# Minibinder design against MraZ

The target is the transcriptional regulator MraZ from the spotted fever group.

Target sequence: MSVPANYRAVLGKELFNGVIAYPSIRNNCIEVCGISHIEKLRQMIETLDPYSEERDAFETMIFGEAVQLAFDGEGRVILPQSLMKHAGIEEQACFVGKGVIFEIWQPQNFEKYLNAAQKIAHEKRLTLRNAH

Starting binder sequence: SNNDIFIEIQFKNGNYVGFDQQGDTLTADANGVEVTRPVDADTALDVFEEALSMTPEIEALLASGEDSAARIRRIIRRAARRLAARRAARQ

The two are predicted to dock like this:
Amino acid sequence: MSVPANYRAVLGKELFNGVIAYPSIRNNCIEVCGISHIEKLRQMIETLDPYSEERDAFETMIFGEAVQLAFDGEGRVILPQSLMKHAGIEEQACFVGKGVIFEIWQPQNFEKYLNAAQKIAHEKRLTLRNAH
Amino acid sequence: SNNDIFIEIQFKNGNYVGFDQQGDTLTADANGVEVTRPVDADTALDVFEEALSMTPEIEALLASGEDSAARIRRIIRRAARRLAARRAARQ
Repeated sequence: MSVPANYRAVLGKELFNGVIAYPSIRNNCIEVCGISHIEKLRQMIETLDPYSEERDAFETMIFGEAVQLAFDGEGRVILPQSLMKHAGIEEQACFVGKGVIFEIWQPQNFEKYLNAAQKIAHEKRLTLRNAH
Repeated sequence: SNNDIFIEIQFKNGNYVGFDQQGDTLTADANGVEVTRPVDADTALDVFEEALSMTPEIEALLASGEDSAARIRRIIRRAARRLAARRAARQ
């Protein structure tokens, strides 16, 4: 699976020639980042109550399931089957950049996500307009 | 900072189509054929269609595929409009 060139350029300053991938907690997608970002996530999680269910969930899903994926000579990585199954990826993959991270989605699931988000934003705009 | 975003759909046969926003420009990419335009809420689909017109192998793939060109176009359109809405809200 080829990591998009736009994101490889963002990672060009990292010491590790590859990415960190983990399953999304909230969605059926794969989240992908550089090592510097995963260290920031670790620091943020360390501010949570060490006995909370929220911290346990983050640590289990992100750090317990995270994998380091080295680039080959063509800028490709091999995704583990467990991540592919979590995202439901088979024939097509949709890569969505979000600044310093990107996500890998099954295209139909990403469209459903966009539809839900757009519907909520549209309903909020109609509510504000009708308040006149 | 800019909320730079990209979307790329990779097919099993190695073909891909992509859409990238950096700052005030939009770029569509179809197998390395790129079209770039200034950012506009309605520009993303036009930029994508122009790139497709220069890559007949992808255009034929999308026209014949069950993973229809319509879904990919809906994804691109909705993502571009979401980004344009975020920019307008910051003004």

All structures and binding outcomes here are computed predictions, with no affinity measurements behind them.

## 1. E8D

Versus the starting design, the E8D mutant is predicted to be a far weaker binder. Glu8, in the binder's first strand, rests against target Pro4 and forms a backbone hydrogen bond with target Phe95. Aspartate keeps the charge but may be too short for this packing. The mutant has no reliable pose, so its contacts cannot be compared.

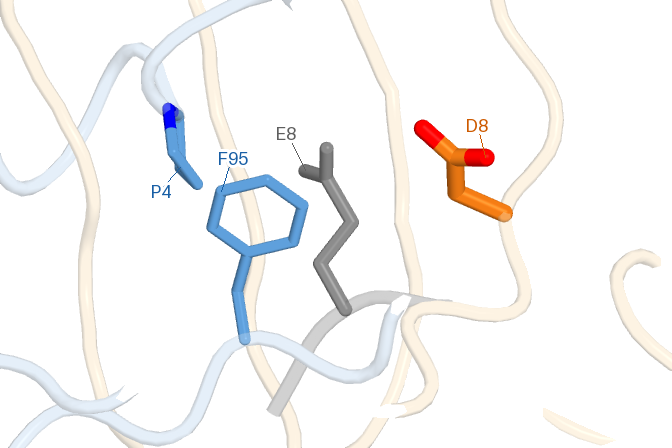
E8D overlaid on the earlier pose near target Pro4 and Phe95, with the old side chain gray, the new one orange and target residues blue. Throughout, dashed lines are the polar contacts of just the one model drawn; a bond that most other predictions lack is treated as absent in the text.

## 2. R74K

The predicted affinity for R74K is reduced. Arg74, in the binder's second helix, lies against target Glu111 and forms a salt bridge with it. Lysine is also positive but lacks the broad guanidinium group, which may matter here. The mutant's placement is too uncertain to confirm this, and the starting design remains the current lead.

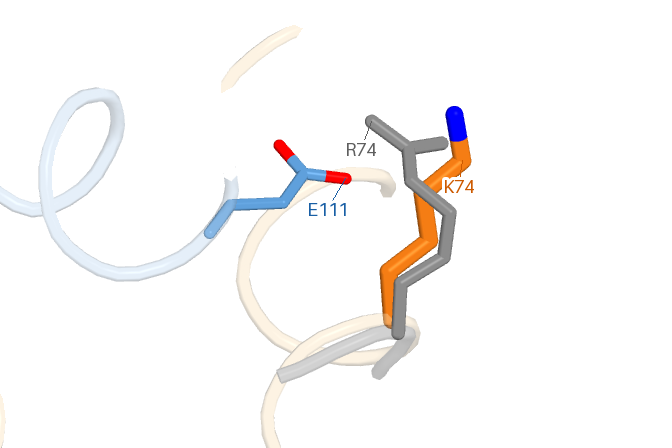
R74K beside target Glu111.

## 3. L45R

Mutant L45R is modelled as an improved binder and becomes the current lead. Leu45, in the binder's first helix, has no stable target contact, and arginine only grazes target Gln118. However, the pose shifts: binder Ile5 meets target Val96, and binder Leu52 meets Pro107 and Phe110. Binder Phe6 leaves target Tyr7, binder Arg71 leaves Gln108, and the Arg74 salt bridge disappears. The benefit may come from this reseating more than from arginine's own contact.

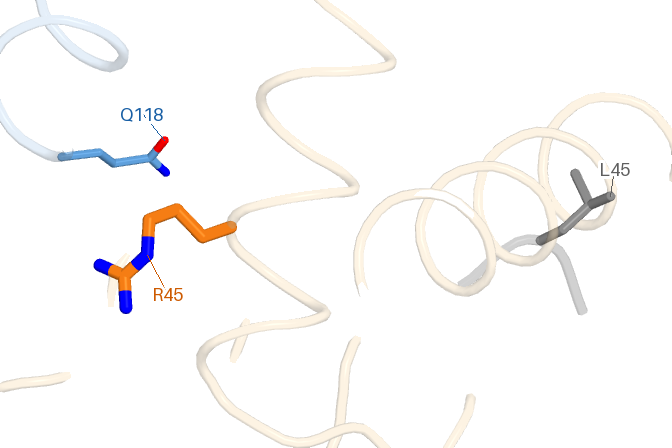
L45R near target Gln118, with the old binder overlaid on the new pose.

## 4. F19L

Against the current lead, F19L probably gives the weaker binder. Neither side chain at this position in the binder's second strand holds a target contact. Elsewhere, binder Ile7 gains target Phe110 while Ile5 loses Val96. These contacts do not explain the decline, though the larger ring may help support the binder's fold.

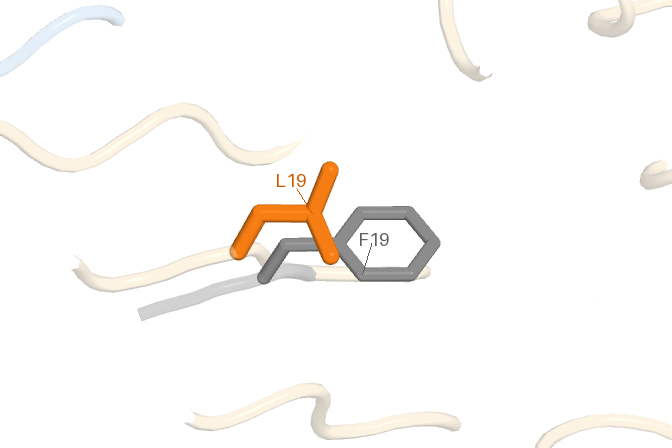
F19L, with no target residue close enough to draw.

## 5. Q21L and A44E

For Q21L with A44E, the computed affinity is improved, and both substitutions enter the current lead. Position 21, in the binder's second strand, stays clear of the target. In the first helix, Ala44 has no lasting contact, whereas Glu44 forms a salt bridge with target Lys98 and leans on Phe110.

Binder Ile7 also gains Phe110, and Arg45 now packs against target Leu114 and hydrogen-bonds to Asn115. Binder Ile5 loses Val96, and Leu52 loses its packing with Pro107 and Phe110. Glu44 offers a plausible explanation, but neither substitution is tested alone.

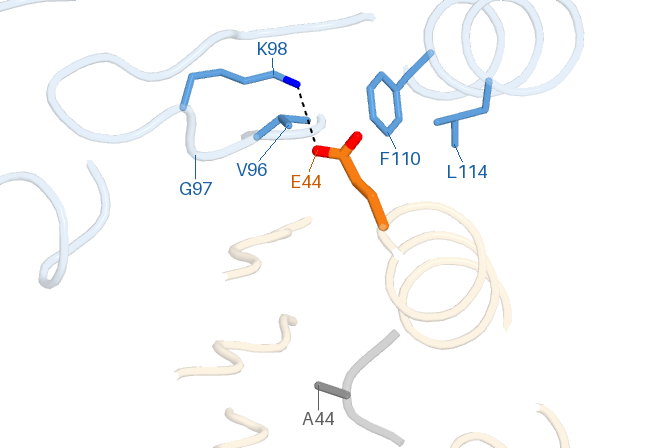
A44E near target Lys98, Phe110 and Leu114, with the old binder overlaid on the new pose.

## 6. E8D

Mutant E8D, now made in the current lead, is predicted to be a severely compromised binder. Asp8 retains the backbone hydrogen bond with target Phe95 but loses Pro4. Binder Phe6 trades target Asn6 for Phe95, Val96 and Phe102, and Glu44 comes off Phe110. Glutamate's extra methylene probably provides the reach to Pro4, and aspartate is also generally less suited to strands.

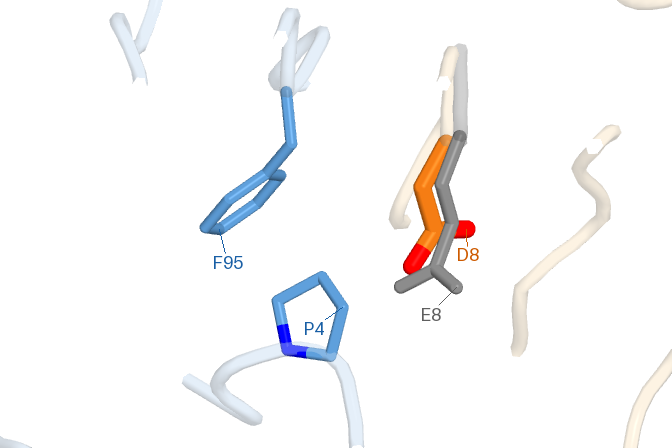
E8D beside target Pro4 and Phe95.

## 7. E44D

Compared with the current lead, the E44D mutant is probably much the weaker binder. Asp44 keeps the salt bridge to target Lys98 but no longer touches Phe110. Binder Ile7 also loses Phe110, and Phe48 loses target Pro107. Charge alone seems insufficient: the longer glutamate can pair with the lysine while laying its carbon chain against the ring.

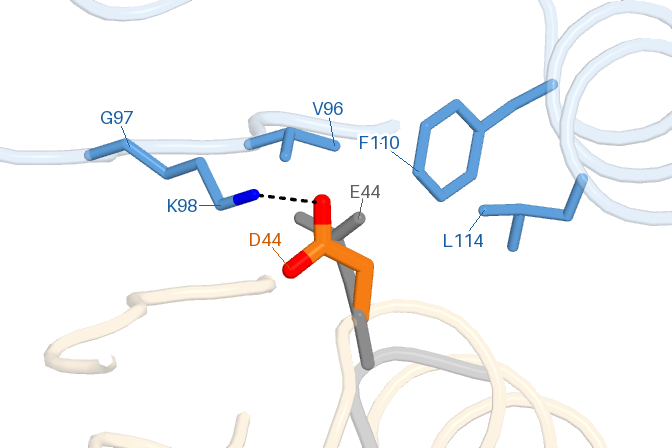
E44D near target Lys98, Phe110 and Leu114.

## 8. K12I

The predicted affinity for K12I is essentially unaltered, and the current lead stands. In the binder's first strand, both Lys12 and Ile12 lie against target Glu91 and share a backbone hydrogen bond with it. That bond needs no particular side chain, which may explain why the positive charge is dispensable.

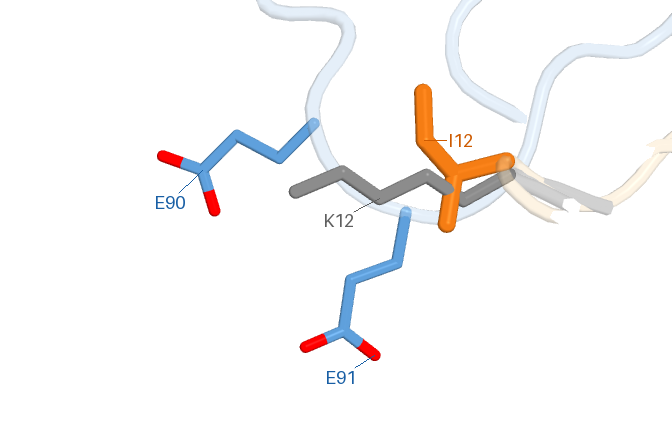
K12I beside target Glu90 and Glu91.

## 9. L52A and E59L

The L52A and E59L double mutant is modelled as a compromised binder. Both positions are in the binder's first helix. Leu52 brushes target Gln92 and Pro107, which alanine cannot reach, and position 59 has no steady contact either way. Binder Glu44 loses target Phe110, and Arg45 loses Leu114. The helix may sit less snugly, but the two effects cannot be separated.

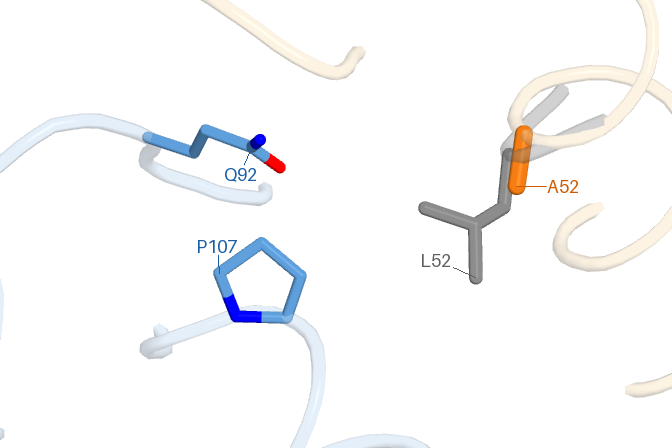
L52A near target Gln92 and Pro107.

## 10. I9F and Q10E

Versus the current lead, I9F with Q10E is expected to bind far more weakly. In the binder's first strand, Phe9 keeps isoleucine's contacts with target Gln92 and Cys94 and adds Pro107, which binder Phe48 loses. Glu10 keeps glutamine's hydrogen bonds to the backbones of target Ser2 and Ala93 and its packing on Ser2 and Phe95, and adds Met1. Despite the added contacts, the ring may crowd Phe48, or the new charge may be costly to bury.

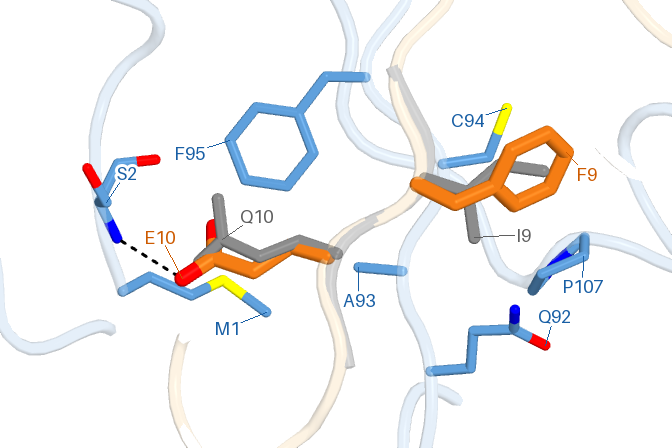
I9F and Q10E near target Met1, Ser2, Gln92, Cys94, Phe95 and Pro107.

## 11. E59Q

For E59Q, the computed affinity is about the same, so the current lead is kept. Neither glutamate nor glutamine at this first-helix position engages the target steadily. Removing the charge while keeping a polar group of similar size appears harmless.

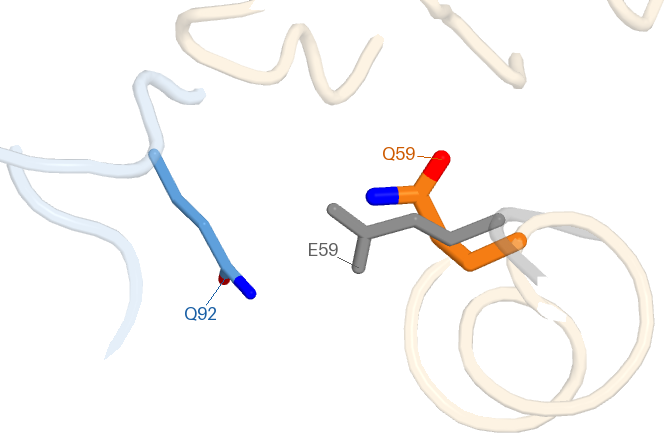
E59Q near target Gln92.

## 12. A41D

Mutant A41D is predicted to bind about as well as the current lead and is not carried forward. Position 41 lies in a binder loop, where neither residue holds a target contact. The added carboxylate presumably faces solvent.

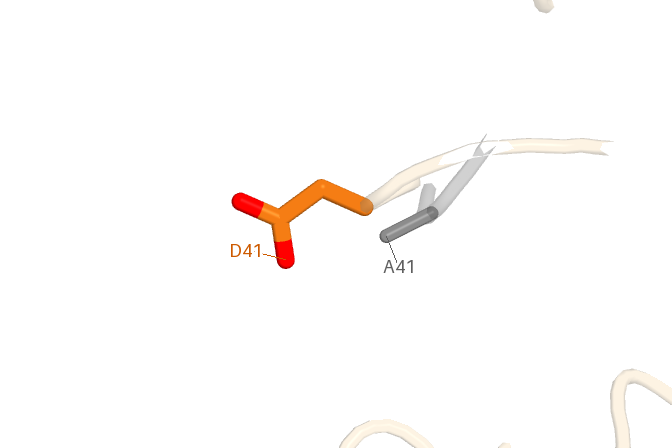
A41D, with no target residue close enough to draw.

## 13. R45Y

Against the current lead, the R45Y mutant is probably a far weaker binder. Arg45 packs against target Leu114 and Gln118 and hydrogen-bonds to Asn115 and Gln118, and tyrosine keeps none of this. The pose shifts, separating binder Glu44 from target Lys98 and Phe110, and Ile7 from Phe110. Binder Phe6 gains target Tyr7, Phe95 and Phe102, apparently without compensating. A rigid ring seems a poor replacement for a long, flexible hydrogen-bond donor.

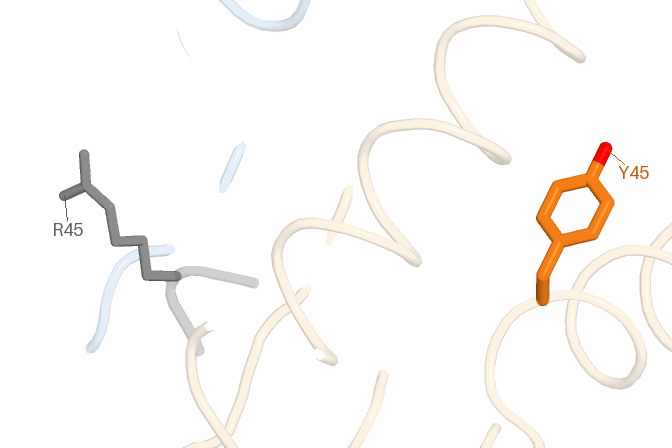
R45Y with the old binder overlaid on the new pose and no target residue close enough to draw.

## 14. R45N and F48W

The predicted affinity for R45N with F48W is compromised. The shorter Asn45 keeps target Leu114 but loses arginine's hydrogen bonds. Phe48, also in the binder's first helix, nestles among target Cys94, Pro107, Phe110, Glu111 and Leu114. Tryptophan keeps only Phe110 and Leu114, turning toward Val96 and Lys98. Binder Leu52 gains Glu111, while Glu44 loses Phe110. Either the lost hydrogen bonds or the bulkier ring could be responsible.

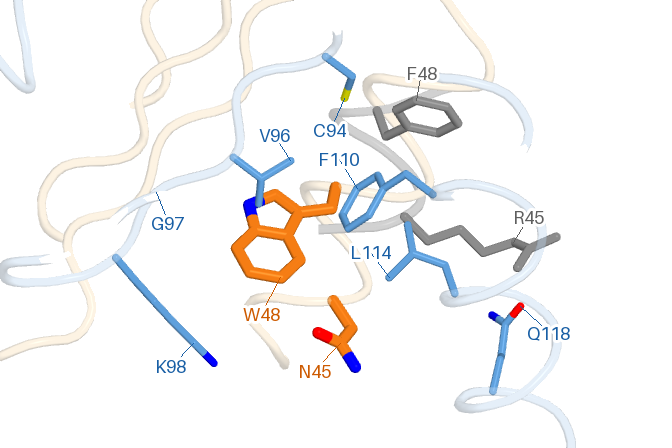
R45N and F48W near target Cys94, Val96, Lys98, Phe110, Leu114 and Gln118.

## 15. K12R and F48V

The K12R and F48V double mutant is modelled as a much poorer binder. Arg12 keeps lysine's contacts with target Glu91 and adds a salt bridge, while Val48 retains only Phe110 from phenylalanine's pocket. Binder Glu44 loses Phe110, although Phe6 gains target Tyr7 and Phe102, and Ile7 gains Cys94. Since position 12 tolerates isoleucine, an underfilled pocket is the likelier cause, though F48V is not tested alone.

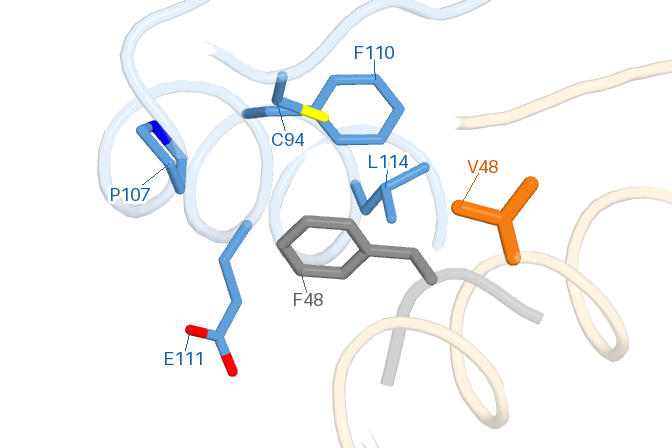
F48V near target Cys94, Pro107, Phe110, Glu111 and Leu114.

## 16. G14D

Versus the current lead, the G14D mutant is probably the stronger binder, and it takes over. Gly14, in the binder's second strand, has no regular target contact, whereas aspartate forms a salt bridge with Arg76 in a target loop. Binder Phe11 loses target Gln92, and Lys12 loses both its packing and its backbone hydrogen bond with Glu91. The new charge pair appears to outweigh these losses.

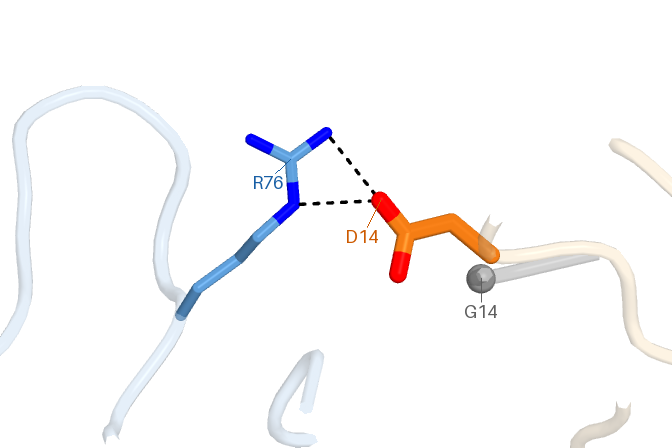
G14D beside target Arg76.

## What the target wants from a binder

The best design carries G14D, Q21L, A44E and L45R. It is predicted to bind far better than the starting design, with a confidently modelled interface.

Final binder sequence: SNNDIFIEIQFKNDNYVGFDLQGDTLTADANGVEVTRPVDADTERDVFEEALSMTPEIEALLASGEDSAARIRRIIRRAARRLAARRAARQ

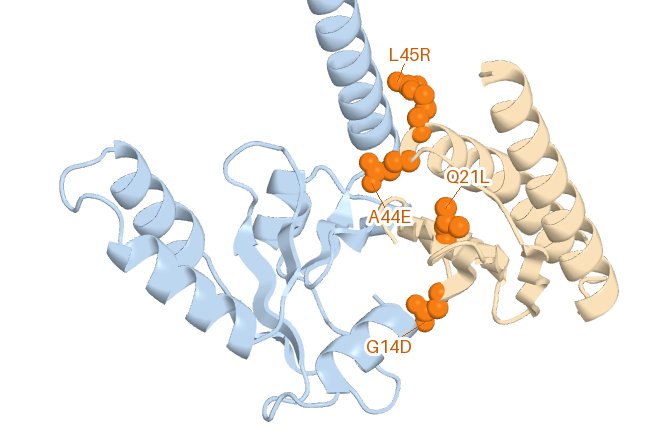
The final complex, with the target pale blue, the binder pale orange and side chains that differ from the start as orange spheres.

The predictions favor a binder strand that pairs with the target's strand, through backbone hydrogen bonds from Phe6, Glu8 and Gln10 to target Gly97, Phe95 and Ala93. Glu8 needs its length to reach target Pro4, while Ile7 and Ile9 supply hydrophobic packing against Val96, Phe110 and Cys94. Nearby, binder Asp20 hydrogen-bonds to target Asn6, and an acidic residue at position 14 pairs with Arg76.

On the binder's first helix, the predictions favor glutamate at 44 to span target Lys98 and Phe110, arginine at 45 to reach Leu114, Asn115 and Gln118, and phenylalanine at 48 to fill the pocket around Pro107 and Phe110. Binder positions 12, 41 and 59 tolerate the single substitutions tried.

The changes to avoid are shortening Glu8 or Glu44, placing tyrosine at 45, and trimming Phe19 to leucine. Lysine at 74 is also disfavored in the starting design. Resizing Phe48, enlarging Ile9, charging Gln10 and trimming Leu52 are suspect, though each is seen only alongside another substitution.